The starting design was a nanobody of 117 residues, modelled against the toxin Doc from Actinomycetes.

Target sequence: MHYLTLPQLLNLAERLGAAEVRDYGLLDSALARPQSSVFGQDAYPDVWQKAAALMESLARNHALVDGNKRLSWYATWVFLHLNGHPLDADFDVDEAEAFVLDVCQGALDVPKIAAQLPRFAR

Starting binder sequence: EVQLVESGGGLVQPGGSLRLSCVGSGRIIDLATMGWYRQAPGQEPEFLARIDPLGSTDYADSVKGRFTISRDLAKSTVYLQMDYLKPEDTAVYYCNARLGRRGRDAWGQGTQVTVSS

Folding the sequences together gives this model.
């Protein structure tokens, strides 16, 4: 399992023009979440739940001044790509926009986010 | 609504260079697969170059080595650098975004490139 580091995440934010960070601790917390354990067991046991945990935190924690939505989508697919699940080059943009908005608004929990992410994979 | 606006076209001499720009909306659409096509009068549109969401590129054989697609995500802009231009490169150039499968594309209005002595 390949996890994103804070330098990698900051580089992604910079490429998106979203480099103004309100709280670096919230970025670090979002990166740590996929690796969480509960009672000595992996809290997010599969790659899709790990990706969903990352996405939810980035979309909702407001670590950046602006661009949290775009970072949540982009960083999630970089994470999935590193773990063998590249984004479909022909992904449905309207469905992705609606999905990311639902994540940002708290309409989807981690299991539901994880169930939806494969729809956009190759 | 998705809007793509091309610029940078013009008149250039053979062997010259131009850089086309395509500005998008700054939303998830700007992370879509983006491409460039061209159309000369009376001909079908011709694919030139494509860049996928993670930066992988693909080119038509007719322009490999002369044209380069790139993207600046911070500016929501896709570029086509065109070098060693020839008279047969004369056409209207269109920016394209793939919105999904089966021809769900967004198109710009086009920018004219004319390569002439």
């Amino acid at each position: 399992m390949h996890y994103l580091t804070l330098p990698q995440l900051l580089n992604l934010a910079e490429r998106l023009g979203a480099a103004e960070v309100r709280d670096y601790g919230l970025l670090d917390s979002a990166l740590a979440r996929p690796q969480s354990s509960v009672f000595g067991q992996d809290a997010y046991p599969d790659v899709w739940q790990k990706a969903a945990a990352l996405m939810e935190s980035l979309a909702r924690n407001h670590a950046l001044v602006d661009g949290n939505k775009r970072l949540s989508w982009y960083a999630t697919w970089v994470f999935l790509h590193l773990n063998g699940h590249p984004l479909d080059a022909d992904f449905d943009v309207d469905e992705a926009e609606a999905f990311v908005l639902d994540v940002c608004q708290g309409a989807l929990d981690v299991p539901k986010i994880a169930a939806q992410l494969p729809r956009f994979a190759r | 609504e998705v809007q793509l606006v091309e610029s940078g076209g013009g008149l250039v001499q053979p062997g010259g260079s131009l850089r086309l720009s395509c500005v998008g909306s700054g939303r998830i659409i700007d992370l879509a697969t983006m491409g460039w096509y061209r159309q000369a009068p009376g001909q079908e549109p011709e694919f030139l170059a494509r860049i996928d969401p993670l930066g992988s590129t693909d080119y038509a054989d007719s322009v490999k080595g002369r044209f380069t697609i790139s993207r600046d995500l911070a500016k929501s802009t896709v570029y086509l650098q065109m070098d060693y231009l020839k008279p047969e490169d004369t056409a209207v150039y269109y920016c394209n975004a793939r919105l999904g499968r089966r021809g769900r594309d967004a198109w710009g209005q086009g920018t004219q490139v004319t390569v002439s002595s």

Residues are numbered sequentially along each chain, not by an antibody scheme. Nothing was measured in a lab: every structure was computed, and every effect was judged from the predicted interface.

The binder's CDR1 laid Ile28 against the target's Trp73, Phe91 and Glu97, while CDR2 set Pro53 on target Leu87 and Phe91. Three CDR3 arginines paired with the target's Asp88, Asp90, Asp92 and Asp94. Even the framework took part, with Leu73 resting on target Leu16 and Tyr74. Each variant was built on the baseline, the best design up to that point.

## p.Gly100Asp

Gly100, in CDR3, only grazed the target's Asp90, Phe91 and Asp92. Binding-wise, the p.Gly100Asp variant was predicted to be improved, and it became the baseline.

The aspartate packed against target Asp92 despite their like charges, and binder Arg104 lost its salt bridge there. However, binder Ala32, Pro53 and Arg98 gained packing. Perhaps replacing a flexible glycine settled the loop.

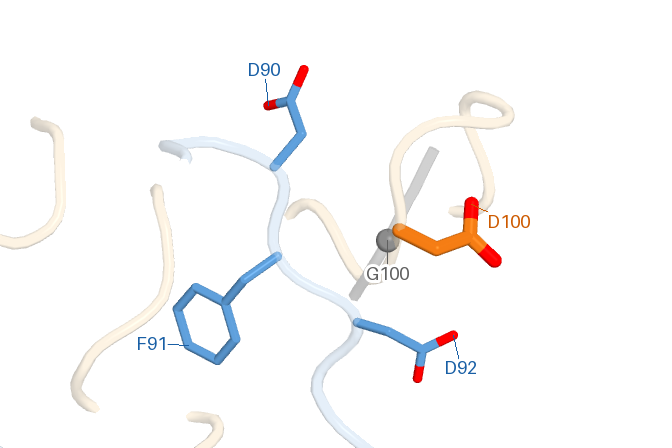
The p.Gly100Asp site beside target Asp90, Phe91 and Asp92, with the old side chain in gray, the new in orange and target residues in blue. Dashes in these pictures mark polar contacts in a single prediction; the text counts only contacts that most of the models share.

## p.Ile28Met and p.Asp30Glu

In CDR1, Ile28 packed on target Trp73, Phe91 and Glu97, while Asp30 scarcely reached target Arg70. The pair left the nanobody an about equally good binder in the prediction, so the baseline stayed.

Glu30 formed a salt bridge with Arg70, while Met28 gave up the aromatic rings and lay on target Ala96 and Glu97. Gains and losses may have cancelled.

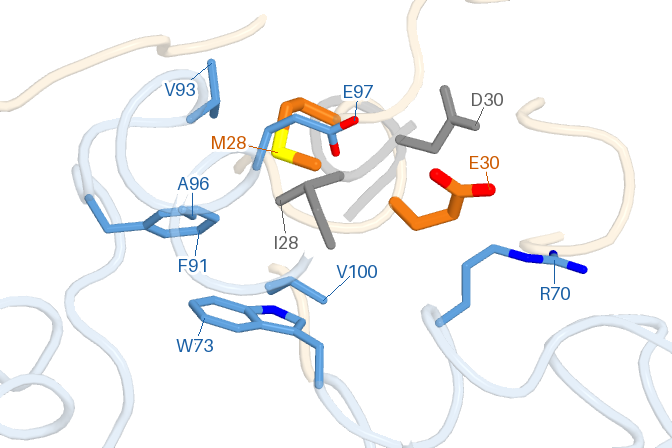
Mutations p.Ile28Met and p.Asp30Glu near target Arg70, Trp73, Phe91 and Glu97.

## p.Arg27Tyr

Arg27, in CDR1, brushed target Glu97. The modelled interaction between the target and this variant suffered badly.

The tyrosine packed on target Lys69, Glu97 and Leu101, but the pose shifted and binder Ile28 left target Trp73 and Phe91. The new contacts apparently did not repay that rearrangement.

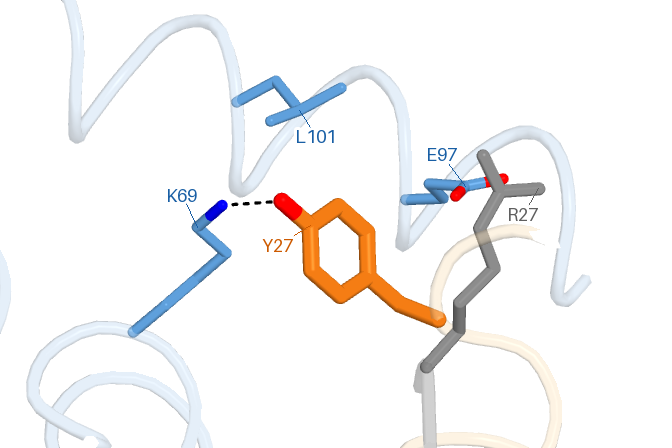
Mutation p.Arg27Tyr with target Lys69, Glu97 and Leu101.

## p.Arg98Val and p.Asp100Glu

In CDR3, Arg98 formed a salt bridge with target Asp90, and Asp100 lay against target Asp92. The takeaway for this pair was that predicted binding deteriorated sharply.

No reliable pose emerged. Removing a positive charge and lengthening a negative one could each be costly beside an acidic loop, but their effects could not be separated.

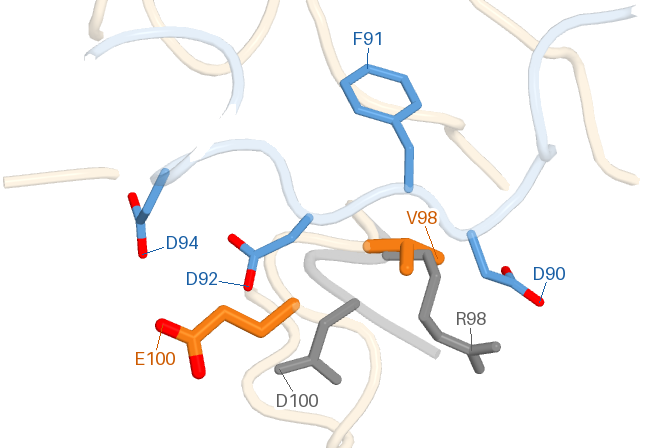
Mutations p.Arg98Val and p.Asp100Glu by target Asp90, Phe91, Asp92 and Asp94.

## p.Leu31Tyr

Leu31, in CDR1, lightly touched target Leu16, Arg70, Trp73 and Phe91. Binding-wise, the variant was predicted to be severely impaired.

Tyr31 packed on target Trp73, Phe91, Val93 and Glu97, while binder Ile28 lost both aromatic partners and its backbone hydrogen bond to Glu97. In this setting, the two binder residues may have competed for one patch.

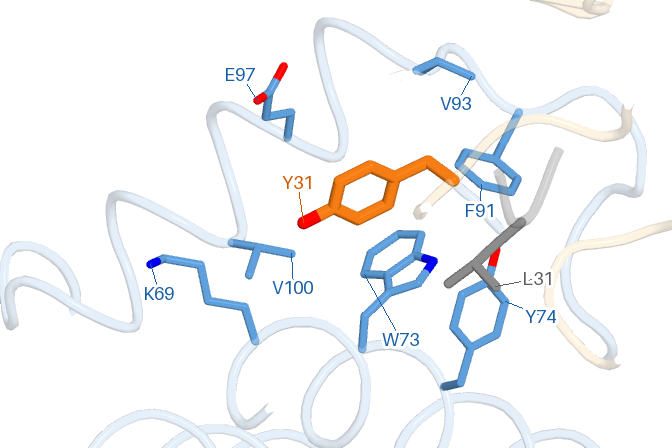
Mutation p.Leu31Tyr among target Trp73, Phe91, Val93 and Glu97.

## p.Thr33Val and p.Arg101Ile

Thr33, in CDR1, hydrogen-bonded to the backbone of target Ala89. Arg101, in CDR3, made a salt bridge with target Asp88 and hydrogen bonds to the backbone of Asp90, Arg119 and Ala121. The mutations left a much weaker predicted binder.

The variant could not be placed with confidence. Both new side chains lacked polar groups, so either could have been responsible.

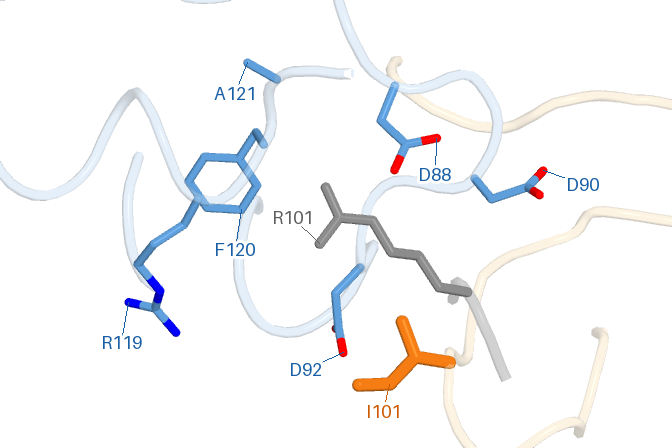
Mutation p.Arg101Ile, laid onto the earlier design's pose, near target Asp88, Asp90, Arg119 and Ala121.

## p.Asp30Asn and p.Asp100Gln

Binder Asp30 was at the edge of contact with target Arg70, and Asp100 packed on target Asp92. The computed interaction suffered heavily, with no dependable pose.

Contacts did not explain this, though it showed that removing the like charge beside Asp92 was no guarantee of a gain.

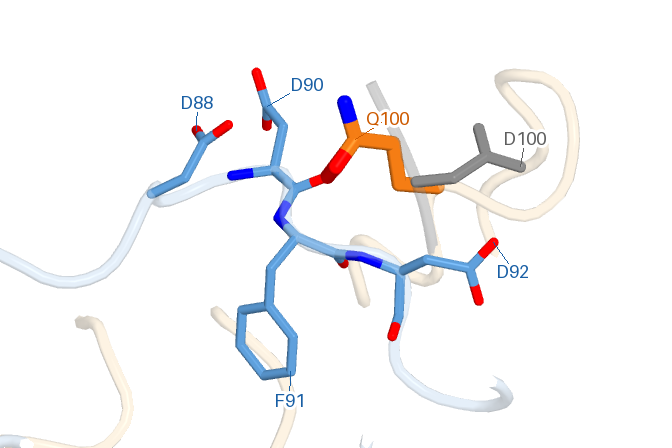
Mutation p.Asp100Gln with target Asp88, Asp90, Phe91 and Asp92.

## p.Ile29Phe

Ile29, in CDR1, rested on target Val93. Here the takeaway was that predicted binding deteriorated.

Phe29 found no stable partner, and binder Ile28 moved from target Trp73 and Phe91 to Val93. The bulkier ring probably disturbed the seating of the loop.

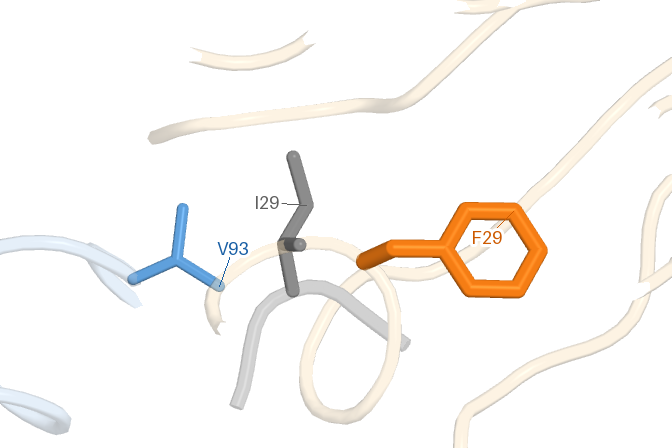
Mutation p.Ile29Phe beside target Val93.

## p.Asp30Thr and p.Arg104Gly

Binder Asp30 skimmed target Arg70, while Arg104, in CDR3, held a salt bridge with target Asp94. In modelled binding, this variant was greatly impaired.

Its placement was uncertain. The missing salt bridge was a plausible cause, although Thr30 may have contributed.

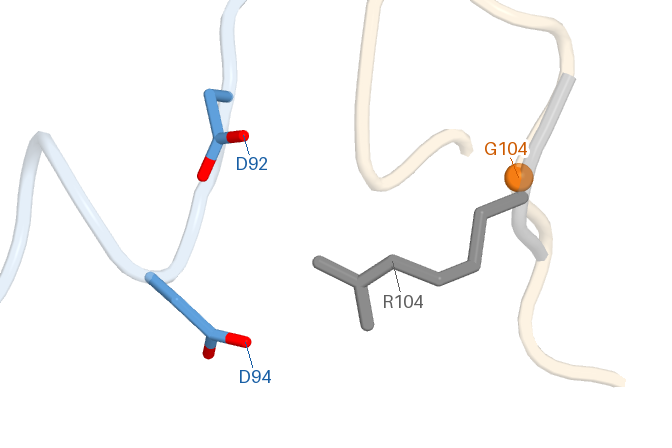
Mutation p.Arg104Gly near target Asp92 and Asp94.

## p.Arg101Leu

Binder Arg101 linked target Asp88 with the backbone of Arg119 and Ala121. Changing it alone left the nanobody a far weaker binder by prediction, without a trustworthy pose.

Leucine offers neither a charge nor side-chain hydrogen bonds, which suggested that arginine's polar tip anchored CDR3.

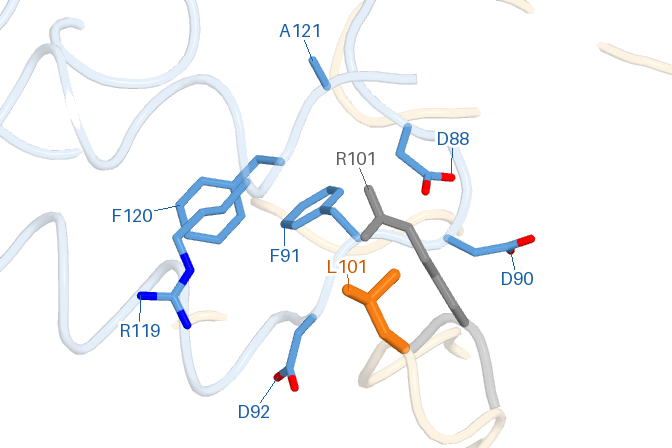
Mutation p.Arg101Leu among target Asp88, Asp90, Arg119 and Ala121.

## p.Pro53Ser

Pro53, in CDR2, nestled against target Leu87, Ala89 and Phe91. The predicted interaction with this variant suffered.

Serine kept only a faint contact with Leu87, and binder Ile28 lost hold of target Glu97. A small polar residue seemed a poor substitute for a rigid ring on this nonpolar patch.

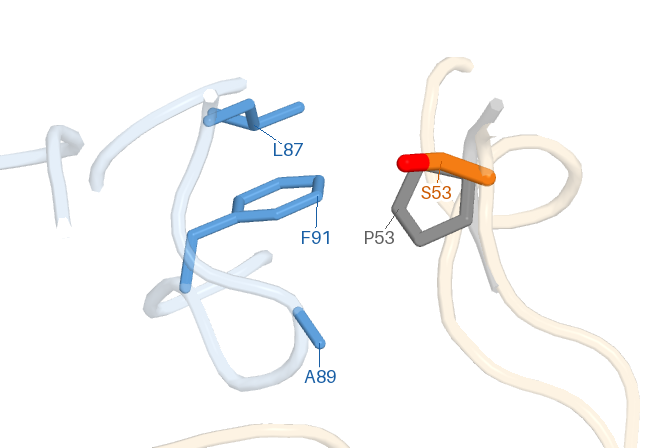
Mutation p.Pro53Ser facing target Leu87, Ala89 and Phe91.

## p.Leu99Arg

Leu99, in CDR3, packed on target Val93 and shared a backbone hydrogen bond with it. The takeaway was a steep decline in expected binding.

Arg99 kept that bond and added a salt bridge to target Asp94, but lost the packing, while binder Ile28 slid onto Val93. Nonpolar cover at this position apparently mattered more than another charge pair.

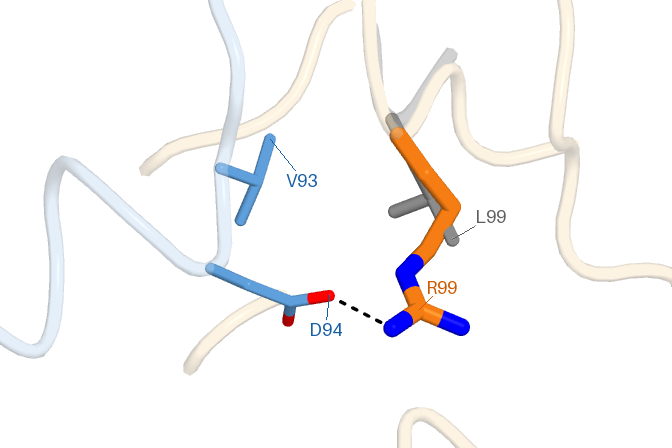
Mutation p.Leu99Arg beside target Val93 and Asp94.

## p.Ala32Ser

Ala32, in CDR1, touched target Phe91. Binding-wise, the variant was predicted to be essentially unchanged, and it was not carried forward.

Serine kept the same contact, presumably because it is nearly as small.

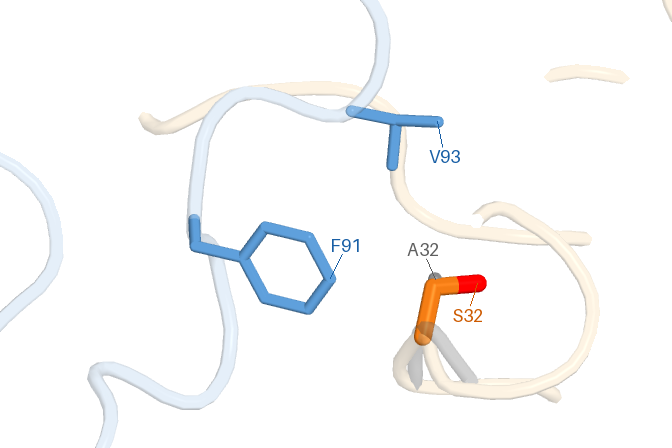
Mutation p.Ala32Ser with target Phe91 and Val93.

## p.Pro53Phe and p.Arg101Leu

Binder Pro53 sat on target Leu87, Ala89 and Phe91, and Arg101 paired with target Asp88. Together the mutations left a much weaker binder in the model, with no credible pose.

Since p.Arg101Leu had done as much alone, this showed only that Phe53 did not rescue it.

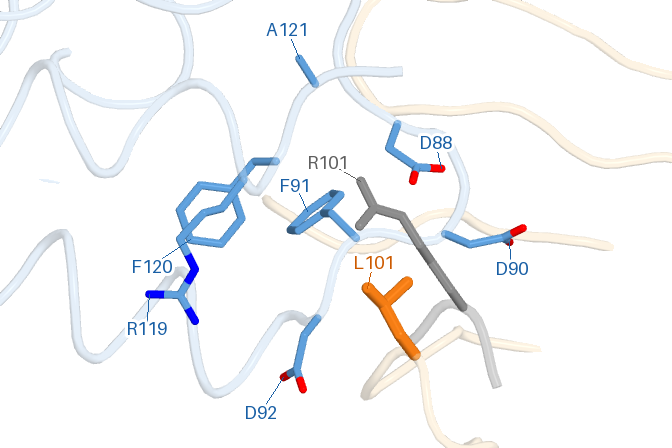
Mutation p.Arg101Leu near target Asp88, Asp90, Phe91 and Arg119.

## p.Leu54Gly

Leu54, in CDR2, leaned on target His81. The predicted interaction benefited, and this variant became the baseline.

Glycine made no lasting contact, so new packing could not explain the gain. Less bulk or more backbone freedom may have eased the fit of CDR2.

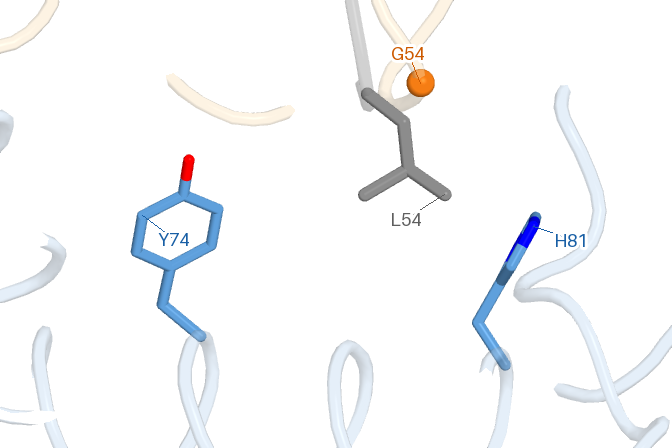
Mutation p.Leu54Gly near target Tyr74 and His81.

## p.Arg27Tyr and p.Leu31Tyr

In this baseline, binder Arg27 packed on target Glu97, and Leu31 grazed target Leu16, Trp73 and Phe91. The takeaway was that predicted binding improved, and both mutations were kept.

The pose shifted. Tyr31 packed on target Trp73, Phe91, Val93, Ala96, Glu97 and Val100, and hydrogen-bonded to Glu97. Tyr27 covered Val93 and Glu97 and hydrogen-bonded to target Asp94. Binder Asp30 gained a hydrogen bond to target Tyr74, and binder Asp52 a salt bridge to target Arg122.

Each tyrosine had fared very poorly alone, when the binder still had Leu54. They may have needed each other, Gly54, or both to reach this arrangement.

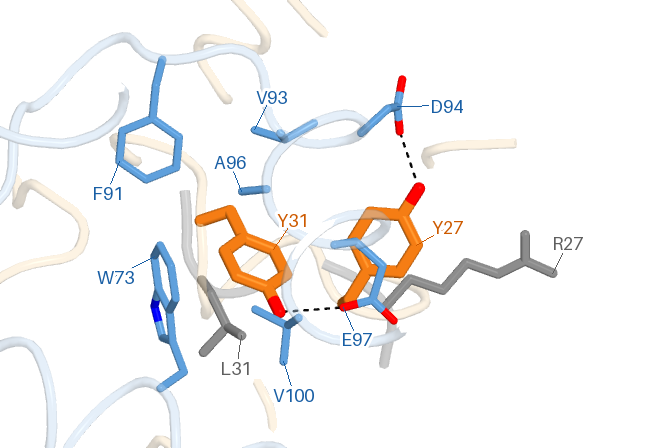
Mutations p.Arg27Tyr and p.Leu31Tyr, with the old binder laid onto the new pose, by target Trp73, Phe91, Val93, Asp94 and Glu97.

## p.Ile28Ser and p.Leu99Asp

Binder Ile28 and Leu99 both now packed on target Val93. As for predicted binding, this variant was strongly impaired, and the baseline stayed.

No convincing pose remained. Stripping nonpolar cover from Val93 and adding an acid near target Asp92 and Asp94 were both plausible causes.

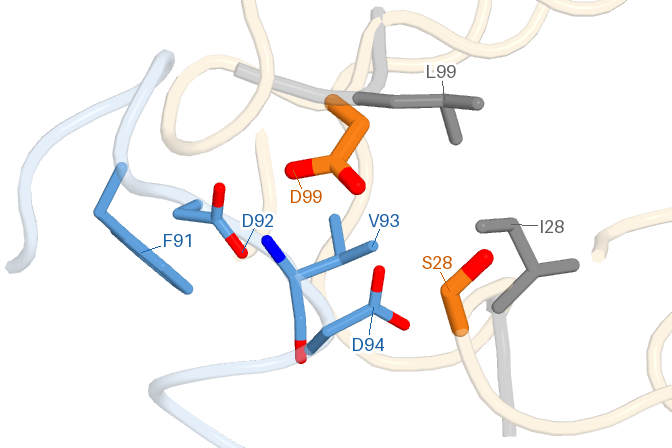
Mutations p.Ile28Ser and p.Leu99Asp, laid onto the earlier design's pose, near target Phe91, Asp92, Val93 and Asp94.

## What the predictions favored

The best design carried p.Arg27Tyr, p.Leu31Tyr, p.Leu54Gly and p.Gly100Asp. Its interface was modelled with confidence, and its predicted binding was far better than at the start.

Final binder sequence: EVQLVESGGGLVQPGGSLRLSCVGSGYIIDYATMGWYRQAPGQEPEFLARIDPGGSTDYADSVKGRFTISRDLAKSTVYLQMDYLKPEDTAVYYCNARLDRRGRDAWGQGTQVTVSS

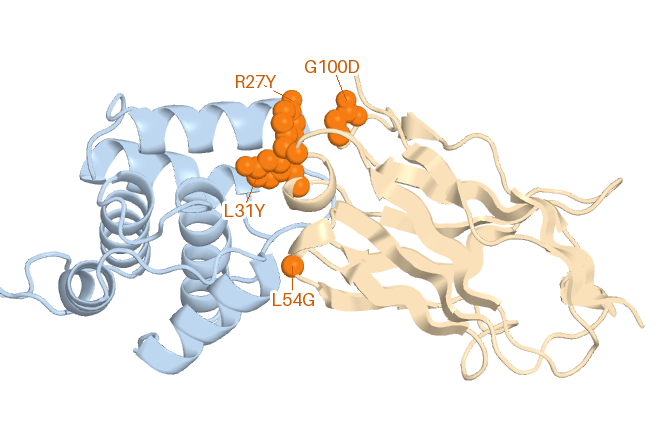
The final complex, with the target in pale blue, the binder in pale orange and side chains that differ from the start as orange spheres.

The predictions favored nonpolar and aromatic cover for the target's Trp73, Phe91 and Val93, with hydrogen bonds to nearby Asp94 and Glu97. Binder Tyr27 and Tyr31 supplied this as a pair, in a design carrying Gly54. Leucine suited binder position 99 against target Val93, and proline suited position 53 against target Leu87, Ala89 and Phe91.

The target's acidic loop was best met by binder Arg101 at Asp88 and Arg104 at Asp92 and Asp94, although aspartate beat glycine at binder position 100. Binder Asp30, Thr33, Asp52 and framework Leu73 and Ala74 supplied further contacts.

The predictions argued against a nonpolar residue at binder position 101, a charge at 99, serine at 53, phenylalanine at 29, and either tyrosine alone alongside Leu54. Added contacts were no assurance of a gain, since their value seemed to depend on how the neighbouring loops could settle.